An arginine stands among leucines on a helical face of our target, a CdiI immunity protein domain-containing protein from Streptomycetaceae. What should a 92-residue minibinder offer such a surface? All structures and binding effects here are predicted; none is measured.

Target: MAVQTVQADTFTALDNCFTRDLAALIGSDPPRSLTPNRFIDLVEEVRDVLADSRLGNFQDASDDLDSAAAYLTDALIEPGAGQPVLLARARTHLRDAIETAS

Starting binder: SEEDKKKVKNLLVKGYFEYVYNFLPYEVRTILENAIEKHGKDVEKIIEEIDEHKDEFSEDDRESIYYGLRKMGELGIDVEEVFKKLIKEIEQ

Here is the predicted structure of the unmutated complex.
Amino acid sequence: MAVQTVQADTFTALDNCFTRDLAALIGSDPPRSLTPNRFIDLVEEVRDVLADSRLGNFQDASDDLDSAAAYLTDALIEPGAGQPVLLARARTHLRDAIETAS
Amino acid sequence: SEEDKKKVKNLLVKGYFEYVYNFLPYEVRTILENAIEKHGKDVEKIIEEIDEHKDEFSEDDRESIYYGLRKMGELGIDVEEVFKKLIKEIEQ
């Protein structure tokens, strides 16, 4: 288990922690199967909700979530040393989305 | 609506904090866990406890933790409750 990188188990843990709160917010049932990329799916669902808003700051925040989801997706398929950089970029975009939505 | 905006912000901030926690090296997670258990809802005391161990954290990780904690405090989110739920989901 790599000490310095996020592993598939971590993505699964994040997915489990997010699923109920997100599903309740957007009125969707959580997906039935648990996969390493489930957190990415939830980020993309929030992205879609924000992209449909008439508020420009929510639309801009959705762009940050789109970038975060893309980096997370790349991190799942990127073996080795590049993964921590991708996860850090995703973290930055998640934070930027929060600031932009404020 | 403004209520819907607040719900979205709360979800984003909770998710950010959970992501930051799971991004942390295992050894520094214990420092954060102890600080939250000790100080509960008092965000600034949690931050002060973490700051006493700042040499254990990378600057980026520490700043990310502070941002998530302070934003939760600003939104009235119960940090201890979020953390207990997170730990429960990790442990099953």
């Amino acid at each position: 288990m790599a000490v310095q990188t996020v592993q598939a188990d971590t993505f699964t843990a994040l997915d489990n922690c997010f699923t109920r709160d997100l599903a309740a917010l957007i009125g969707s049932d959580p997906p039935r199967s648990l996969t390493p990329n489930r957190f990415i799916d939830l980020v993309e669902e929030v992205r879609d909700v924000l992209a449909d808003s008439r508020l420009g700051n929510f639309q801009d925040a959705s762009d940050d979530l789109d970038s975060a989801a893309a980096y997370l997706t790349d991190a799942l398929i990127e073996p080795g040393a590049g993964q921590p950089v991708l996860l850090a970029r995703a973290r930055t975009h998640l934070r930027d989305a929060i600031e932009t939505a404020s | 609506s403004e209520e819907d905006k607040k719900k979205v912000k709360n979800l984003l901030v909770k998710g950010y904090f959970e992501y930051v926690y799971n991004f942390l090296p295992y050894e520094v997670r214990t420092i954060l866990e102890n600080a939250i258990e000790k100080h509960g809802k008092d965000v600034e005391k949690i931050i002060e406890e973490i700051d006493e161990h700042k040499d254990e954290f990378s600057e980026d990780d520490r700043e990310s933790i502070y941002y998530g904690l302070r934003k939760m405090g600003e939104l009235g989110i119960d940090v201890e409750e979020v953390f207990k739920k997170l730990i429960k989901e990790i442990e099953q």

Each candidate mutates the parent, the best design so far. Residues are the binder's unless assigned to the target.

How would binding shift with p.Tyr16Val/p.Arg29Ser/p.Ser64Arg, in helices 1, 2 and 4?

Result: It would likely weaken. Neither design docks reliably, so contacts cannot tell us why.

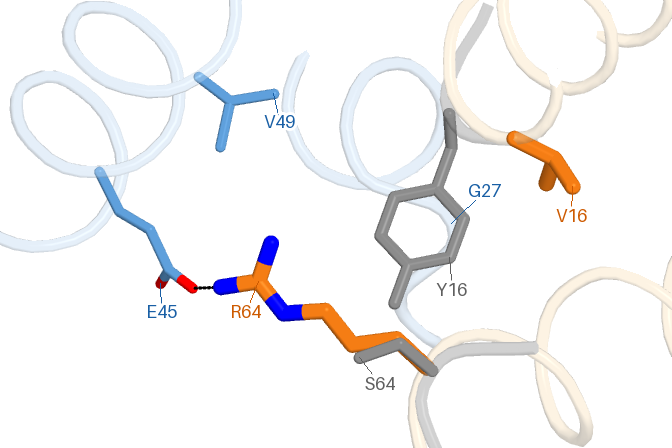
p.Tyr16Val/p.Ser64Arg near target Gly27, Glu45 and Val49, parent overlaid on the new pose, with old side chains gray, new ones orange and target residues blue. These views use one predicted model apiece and draw its polar contacts as dashes; some don't hold up in repeat predictions, and the text doesn't count them.

Is predicted binding impaired by p.Leu12Tyr/p.Val20Thr/p.Asp61Tyr, in helices 1 and 4?

Result: Yes, impaired. The binder's placement stays uncertain, and the starting design remains the parent.

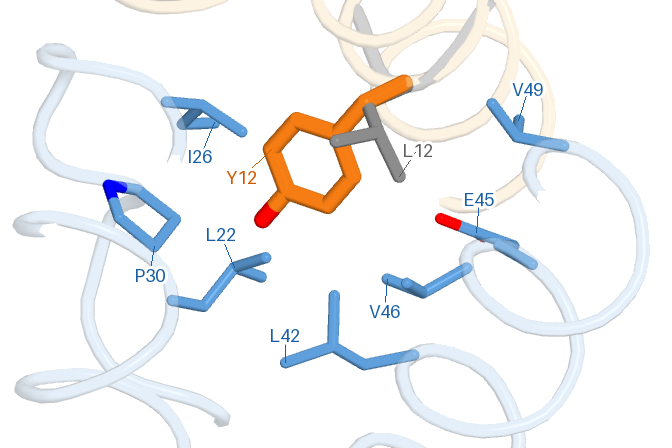
p.Leu12Tyr near target Leu22, Ile26 and Val46, parent overlaid.

Does p.Tyr19Phe/p.Lys85Arg, in helices 1 and 5, gain or lose affinity?

Result: It gains predicted affinity and becomes the parent. A definite pose appears, with Phe19 nestled among target Phe39, Leu72, Leu87, Arg91 and Leu94, while Arg85 grazes target Cys17. Shedding a hydroxyl plausibly suits this greasy pocket, although neither mutation is tested alone.

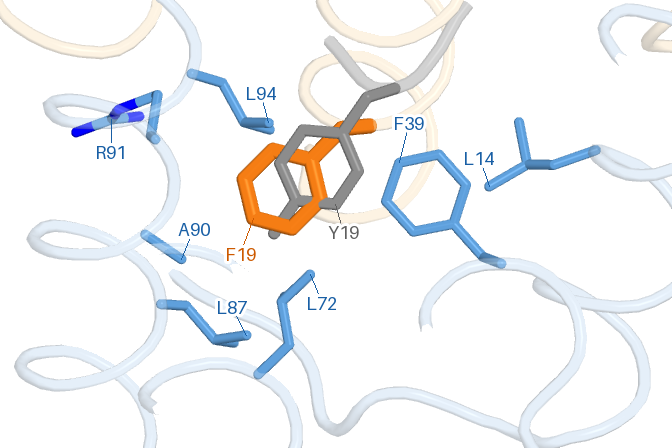
p.Tyr19Phe among target Phe39, Leu72, Leu87 and Leu94.

Would p.Leu11Ala/p.Phe19Tyr, in helix 1, tighten or loosen the grip?

Result: Loosen it, probably. The pose becomes uncertain. Alanine shortens a side chain lying against target Phe18, Leu22 and Val46, and tyrosine restores the hydroxyl; either could be responsible.

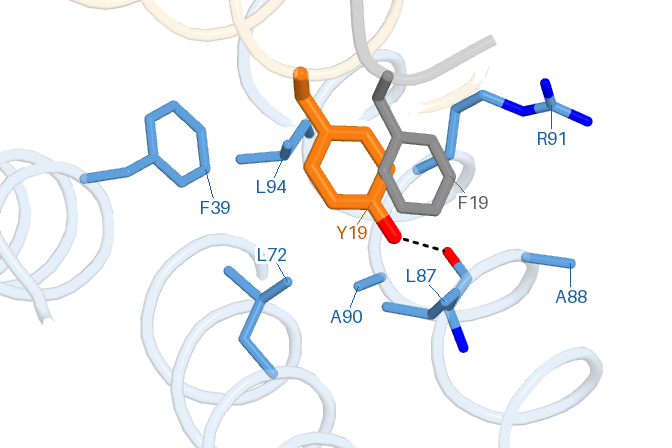
p.Phe19Tyr among target Phe39, Leu72, Leu87 and Leu94.

What's the verdict on p.Glu18Gln/p.Pro25Gly/p.Tyr67Glu, in helix 1, a loop and helix 4?

Result: Unfavourable, with weaker predicted binding and no reliable docking. In the parent, Glu18 meets target Leu14 and Cys17, Pro25 has no steady partner, and Tyr67 rests on target Arg95 and hydrogen-bonds to target Glu99. That acid may repel Glu67.

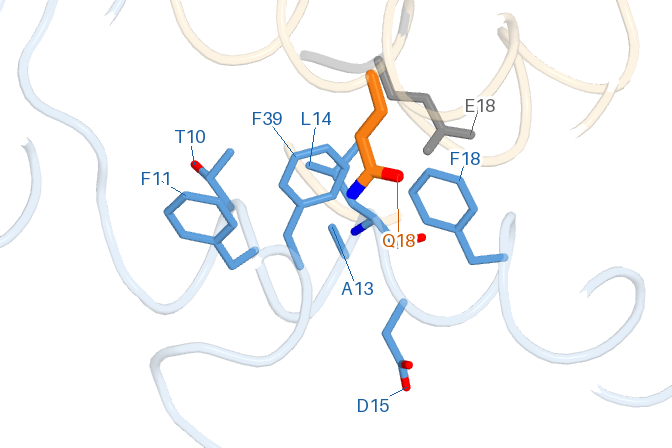
p.Glu18Gln overlaid on the parent's pose, near target Leu14, Asp15 and Phe18.

Does p.Glu18Phe give better affinity than the parent has?

Result: No, predicted affinity is about equal, so the parent stays. The ring keeps target Leu14 but loses target Cys17, and a new salt bridge from Asp60 to target Arg91 brings no evident net benefit.

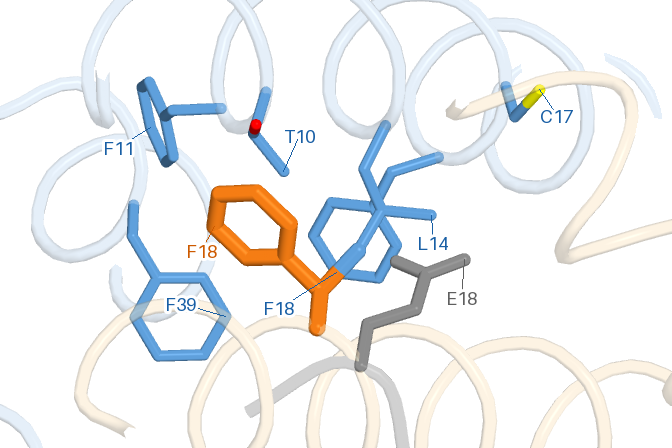
p.Glu18Phe near target Leu14, Cys17 and Phe39.

How would binding shift with p.Tyr67Arg/p.Lys71Glu, both in helix 4?

Result: It would likely weaken greatly. The parent holds target Glu99 through Tyr67's hydrogen bond and Lys71's salt bridge; the candidate has no dependable pose. Arginine near target Arg95 and glutamate near target Glu99 may both suffer repulsion.

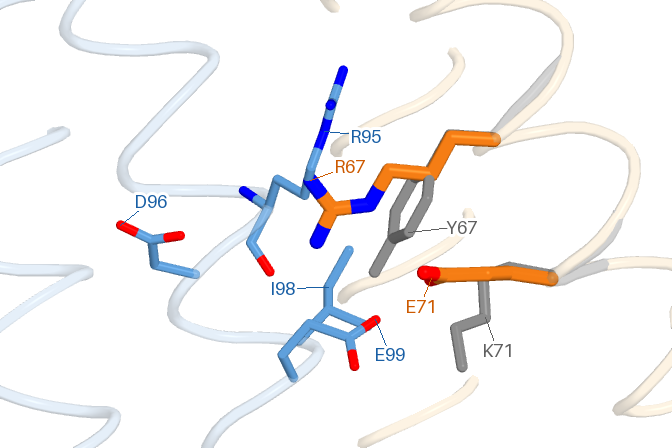
p.Tyr67Arg/p.Lys71Glu overlaid on the parent's pose, near target Arg95 and Glu99.

Is predicted binding impaired by p.Glu63Arg, in helix 4?

Result: Yes, impaired, and docking becomes uncertain. Glu63 only brushes target Arg95, so the cost may come from pairing positive charges rather than from lost packing.

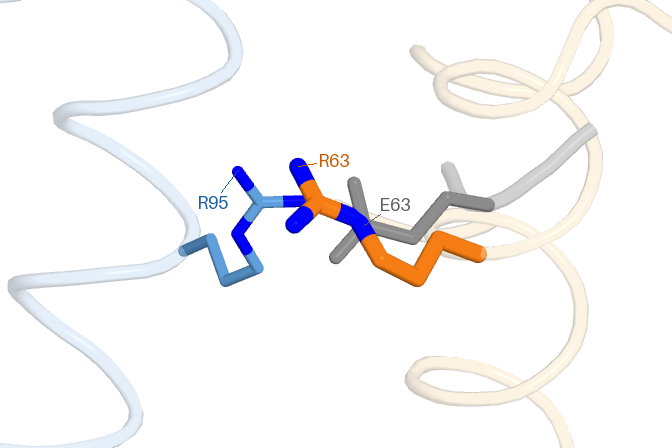
p.Glu63Arg beside target Arg95.

Does p.Lys5Glu, early in helix 1, gain or lose affinity?

Result: It gains predicted affinity and is carried forward. Both side chains lie against target Leu55 and Phe58, so local contacts don't explain it. The binder does shift, bringing Lys71 onto target Ile98.

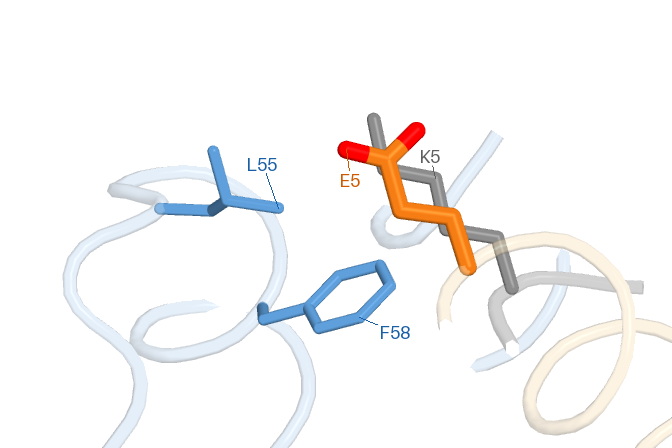
p.Lys5Glu beside target Leu55 and Phe58.

Would p.Tyr67Trp/p.Arg85Tyr/p.Leu86Asp, in helices 4 and 5, tighten or loosen the grip?

Result: Loosen it sharply, by prediction, leaving no trustworthy pose. Tryptophan may be too bulky for Tyr67's seat on target Arg95, Ile98 and Glu99. The parent's Arg85 and Leu86 only skim target Asp15 and Thr19, respectively, but their replacements alter charge and could also matter.

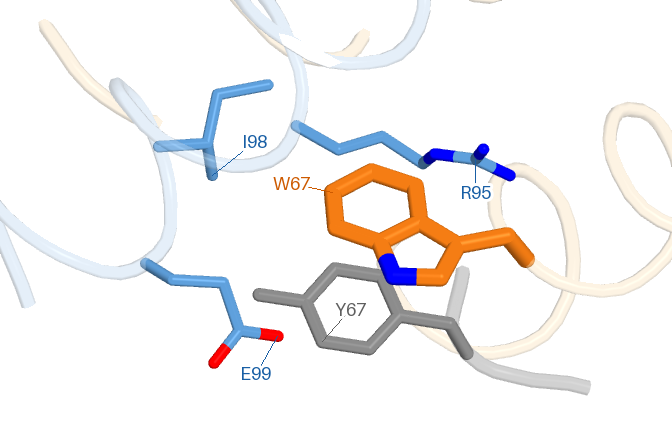
p.Tyr67Trp near target Arg95, Ile98 and Glu99.

What's the verdict on p.Glu5Ile/p.Val8Ile/p.Glu89Asn, in helices 1 and 5?

Result: Very unfavourable, with much weaker predicted binding. As the binder moves, position 5 loses target Leu55, and position 8 trades target Phe11 and Phe58 for target Leu25 and Val49. Position 89 gives up its salt bridge to target Arg20; a new one from Lys14 to target Asp21 apparently cannot compensate.

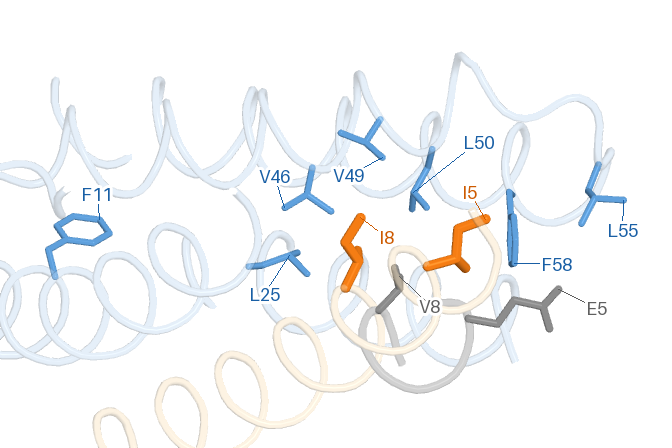
p.Glu5Ile/p.Val8Ile near target Val49, Leu50, Leu55 and Phe58.

Does p.Lys9Leu/p.Glu18Trp/p.Tyr67Phe, in helices 1 and 4, give better affinity than the parent has?

Result: Yes, better predicted affinity, and all three are kept. In a shifted pose, position 9 leaves target Ser102 to brush target Ile98 and Ala101. Trp18 lies on target Phe39, replacing a glutamate that hydrogen-bonds to target Thr19 but sits near the like-charged target Asp15. Phe67 keeps tyrosine's packing without its hydrogen bond. Hydrophobic contact and reduced repulsion may together outweigh the lost bonds.

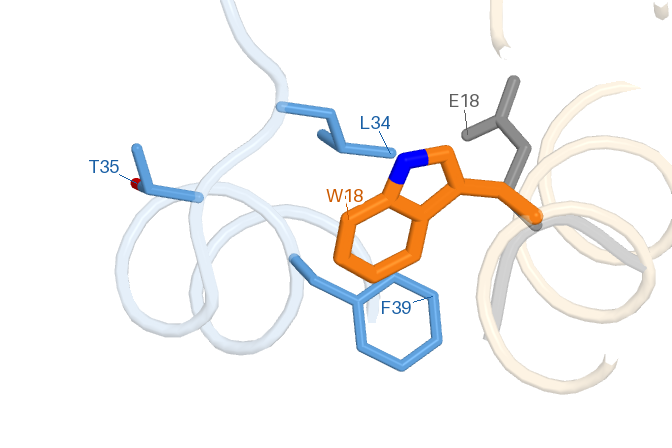
p.Glu18Trp near target Leu34, Thr35 and Phe39, parent overlaid.

How would binding shift with p.Tyr16Gln, in helix 1?

Result: It would likely weaken greatly. Tyr16 spans target Leu94, Arg95 and Ile98, whereas glutamine reaches only the last, and the binder moves. The ring's broad surface seems worth more than the salt bridge Asp60 gains with target Arg91.

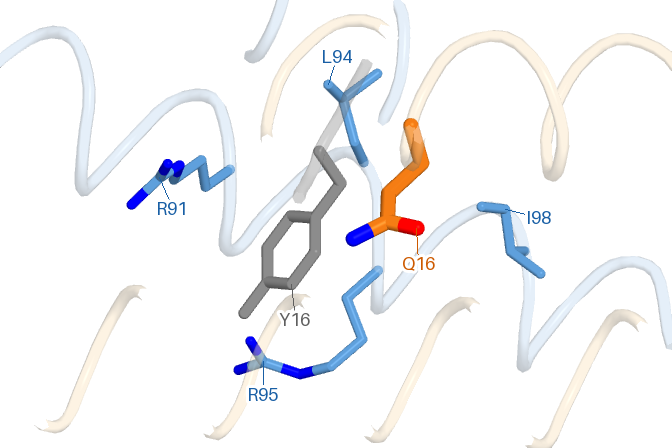
p.Tyr16Gln beside target Leu94, Arg95 and Ile98.

Is predicted binding impaired by p.Asp4Lys/p.Asn22His/p.Asp60Glu, in helices 1 and 4?

Result: Not at all; it's enhanced, giving a new parent. Position 4 gains contact with target Val49, position 22 still has no steady partner, and the longer Glu60 turns a glancing contact with target Arg91 into a salt bridge. The pose also adjusts, setting Glu2 on target Leu55 and Glu5 on target Leu50 and Ser53, so credit cannot be apportioned.

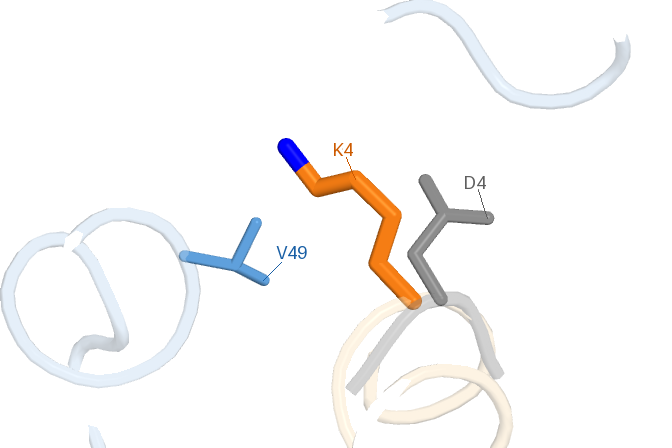
p.Asp4Lys beside target Val49, parent overlaid.

Does p.Leu11Glu/p.Lys14Asp/p.Tyr21Phe, all in helix 1, gain or lose affinity?

Result: It loses predicted affinity. Leu11 on target Phe18 gives way to a glutamate against target Leu25, probably a poor home for a charge. Position 14 loses its faint contact with target Leu22, and neither ring at 21 engages steadily.

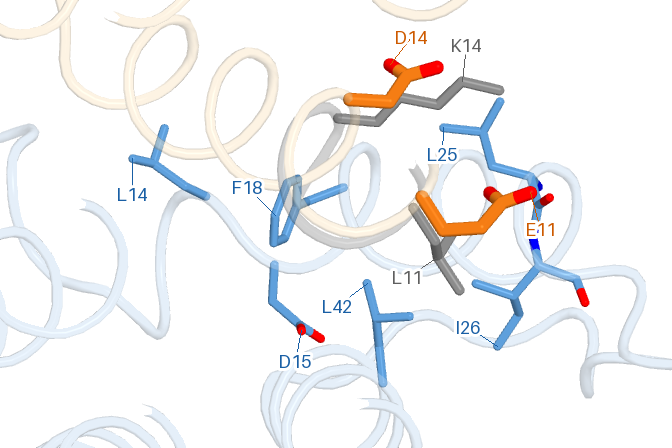
p.Leu11Glu/p.Lys14Asp near target Asp15, Phe18 and Leu25.

Would p.Arg85Glu tighten or loosen the grip?

Result: Neither, likely, and Arg85 stays. The arginine now sits near target Arg20, so reversing its charge looks attractive. Yet the binder shifts and glutamate settles against target Ala24, forming no salt bridge.

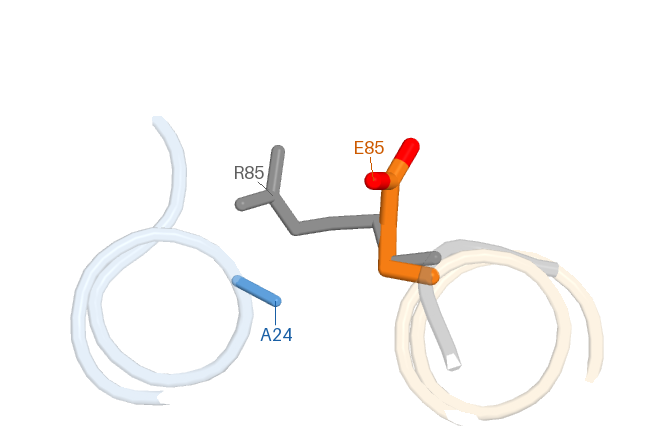
p.Arg85Glu beside target Ala24, parent overlaid.

What's the verdict on p.Leu9Gln/p.Trp18Ala?

Result: Unfavourable, with weaker predicted binding. The parent's Trp18 covers target Leu25, Ile26 and Phe39, none of which alanine holds. Position 9 exchanges packing against target Ile98 and Ala101 for a hydrogen bond to the latter's backbone. Lost hydrophobic contact is a plausible cause, though Glu2 and Glu5 also lose contacts as the binder moves.

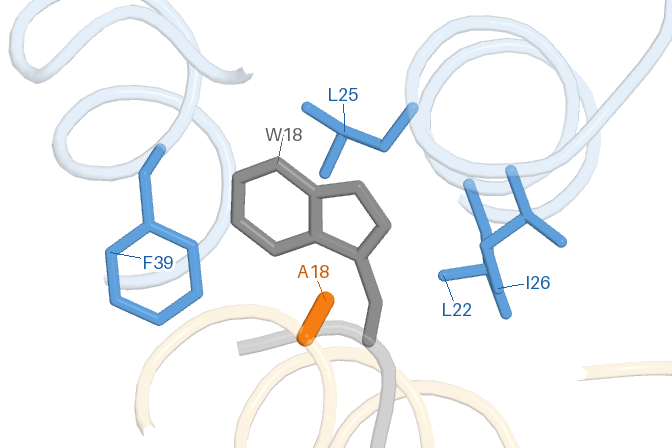
p.Trp18Ala near target Leu25, Ile26 and Phe39.

Does p.Tyr16Asn/p.Lys71Asn give better affinity than the parent has?

Result: No, poorer predicted affinity. Like glutamine, Asn16 retains only target Ile98. Asn71 scarcely reaches that residue and lacks lysine's hydrogen bond to target Ser102. A new bond from Ser64 to target Arg95 seems insufficient compensation.

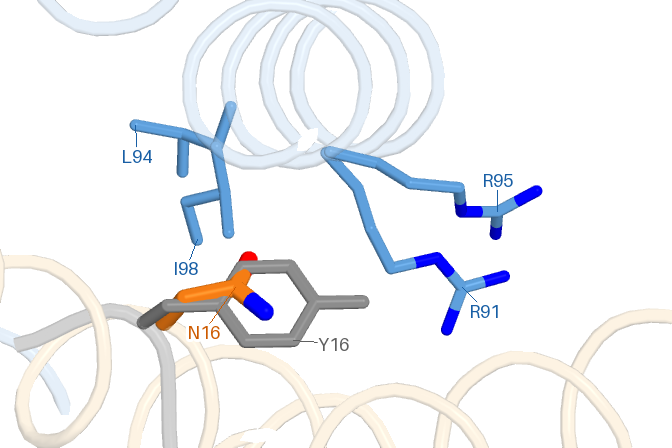
p.Tyr16Asn beside target Leu94, Arg95 and Ile98.

How would binding shift with p.Glu5Ser/p.Leu11Ala/p.Arg85Gln?

Result: It would likely weaken greatly. Ser5 keeps target Phe58 but loses target Leu50 and the hydrogen bond to target Ser53. Ala11 lets go of target Phe18, and Gln85 meets target Cys17 in an altered pose. Shortening two helix 1 side chains may remove too much interface.

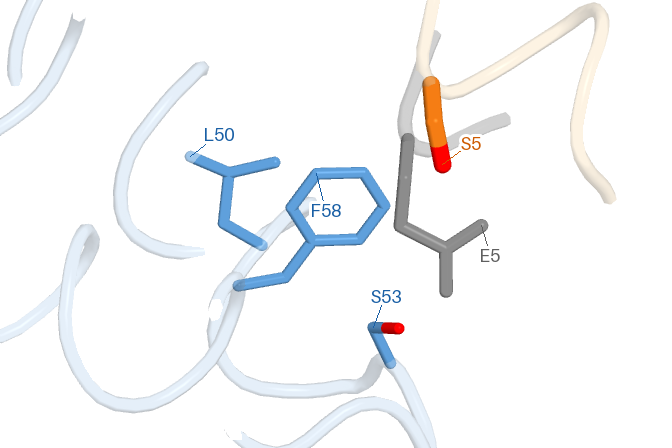
p.Glu5Ser near target Leu50, Ser53 and Phe58.

The best design overall, predicted to bind far better than the start, carries p.Asp4Lys/p.Lys5Glu/p.Lys9Leu/p.Glu18Trp/p.Tyr19Phe/p.Asn22His/p.Asp60Glu/p.Tyr67Phe/p.Lys85Arg.

Final binder: SEEKEKKVLNLLVKGYFWFVYHFLPYEVRTILENAIEKHGKDVEKIIEEIDEHKDEFSEEDRESIYFGLRKMGELGIDVEEVFKRLIKEIEQ

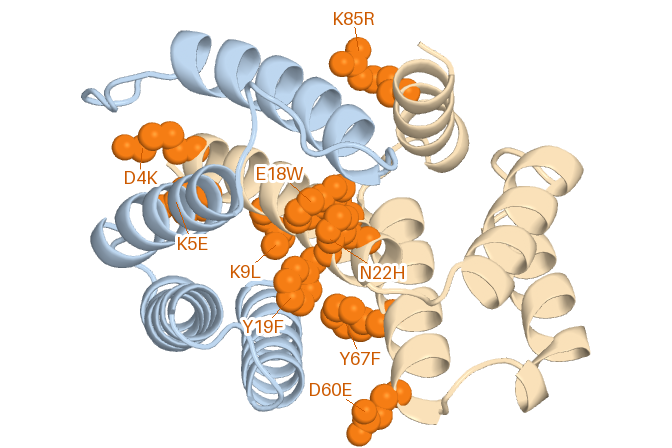
The final complex, target pale blue and binder pale orange, with side chains that differ from the start as orange spheres.

So what does this target want? The predictions favour a hydrophobic face on helix 1: Phe19 in the pocket by target Leu72 and Leu87, Tyr16 across target Leu94, Arg95 and Ile98, and Trp18 over target Leu25, Ile26 and Phe39, supported by aliphatic residues at 8, 9, 11 and 12. Glutamate suits position 5, beside target Ser53. On helix 4, they favour acids at 60 and 61 facing target Arg91, the arginine among the leucines, with a modest aromatic ring at 67 and lysine at 71.

They disfavour polar amides at 16, arginine at 63 and, on evidence from combined mutations only, a hydroxyl at 19, a small or charged residue at 11, alanine at 18, and charge or extra bulk at 67.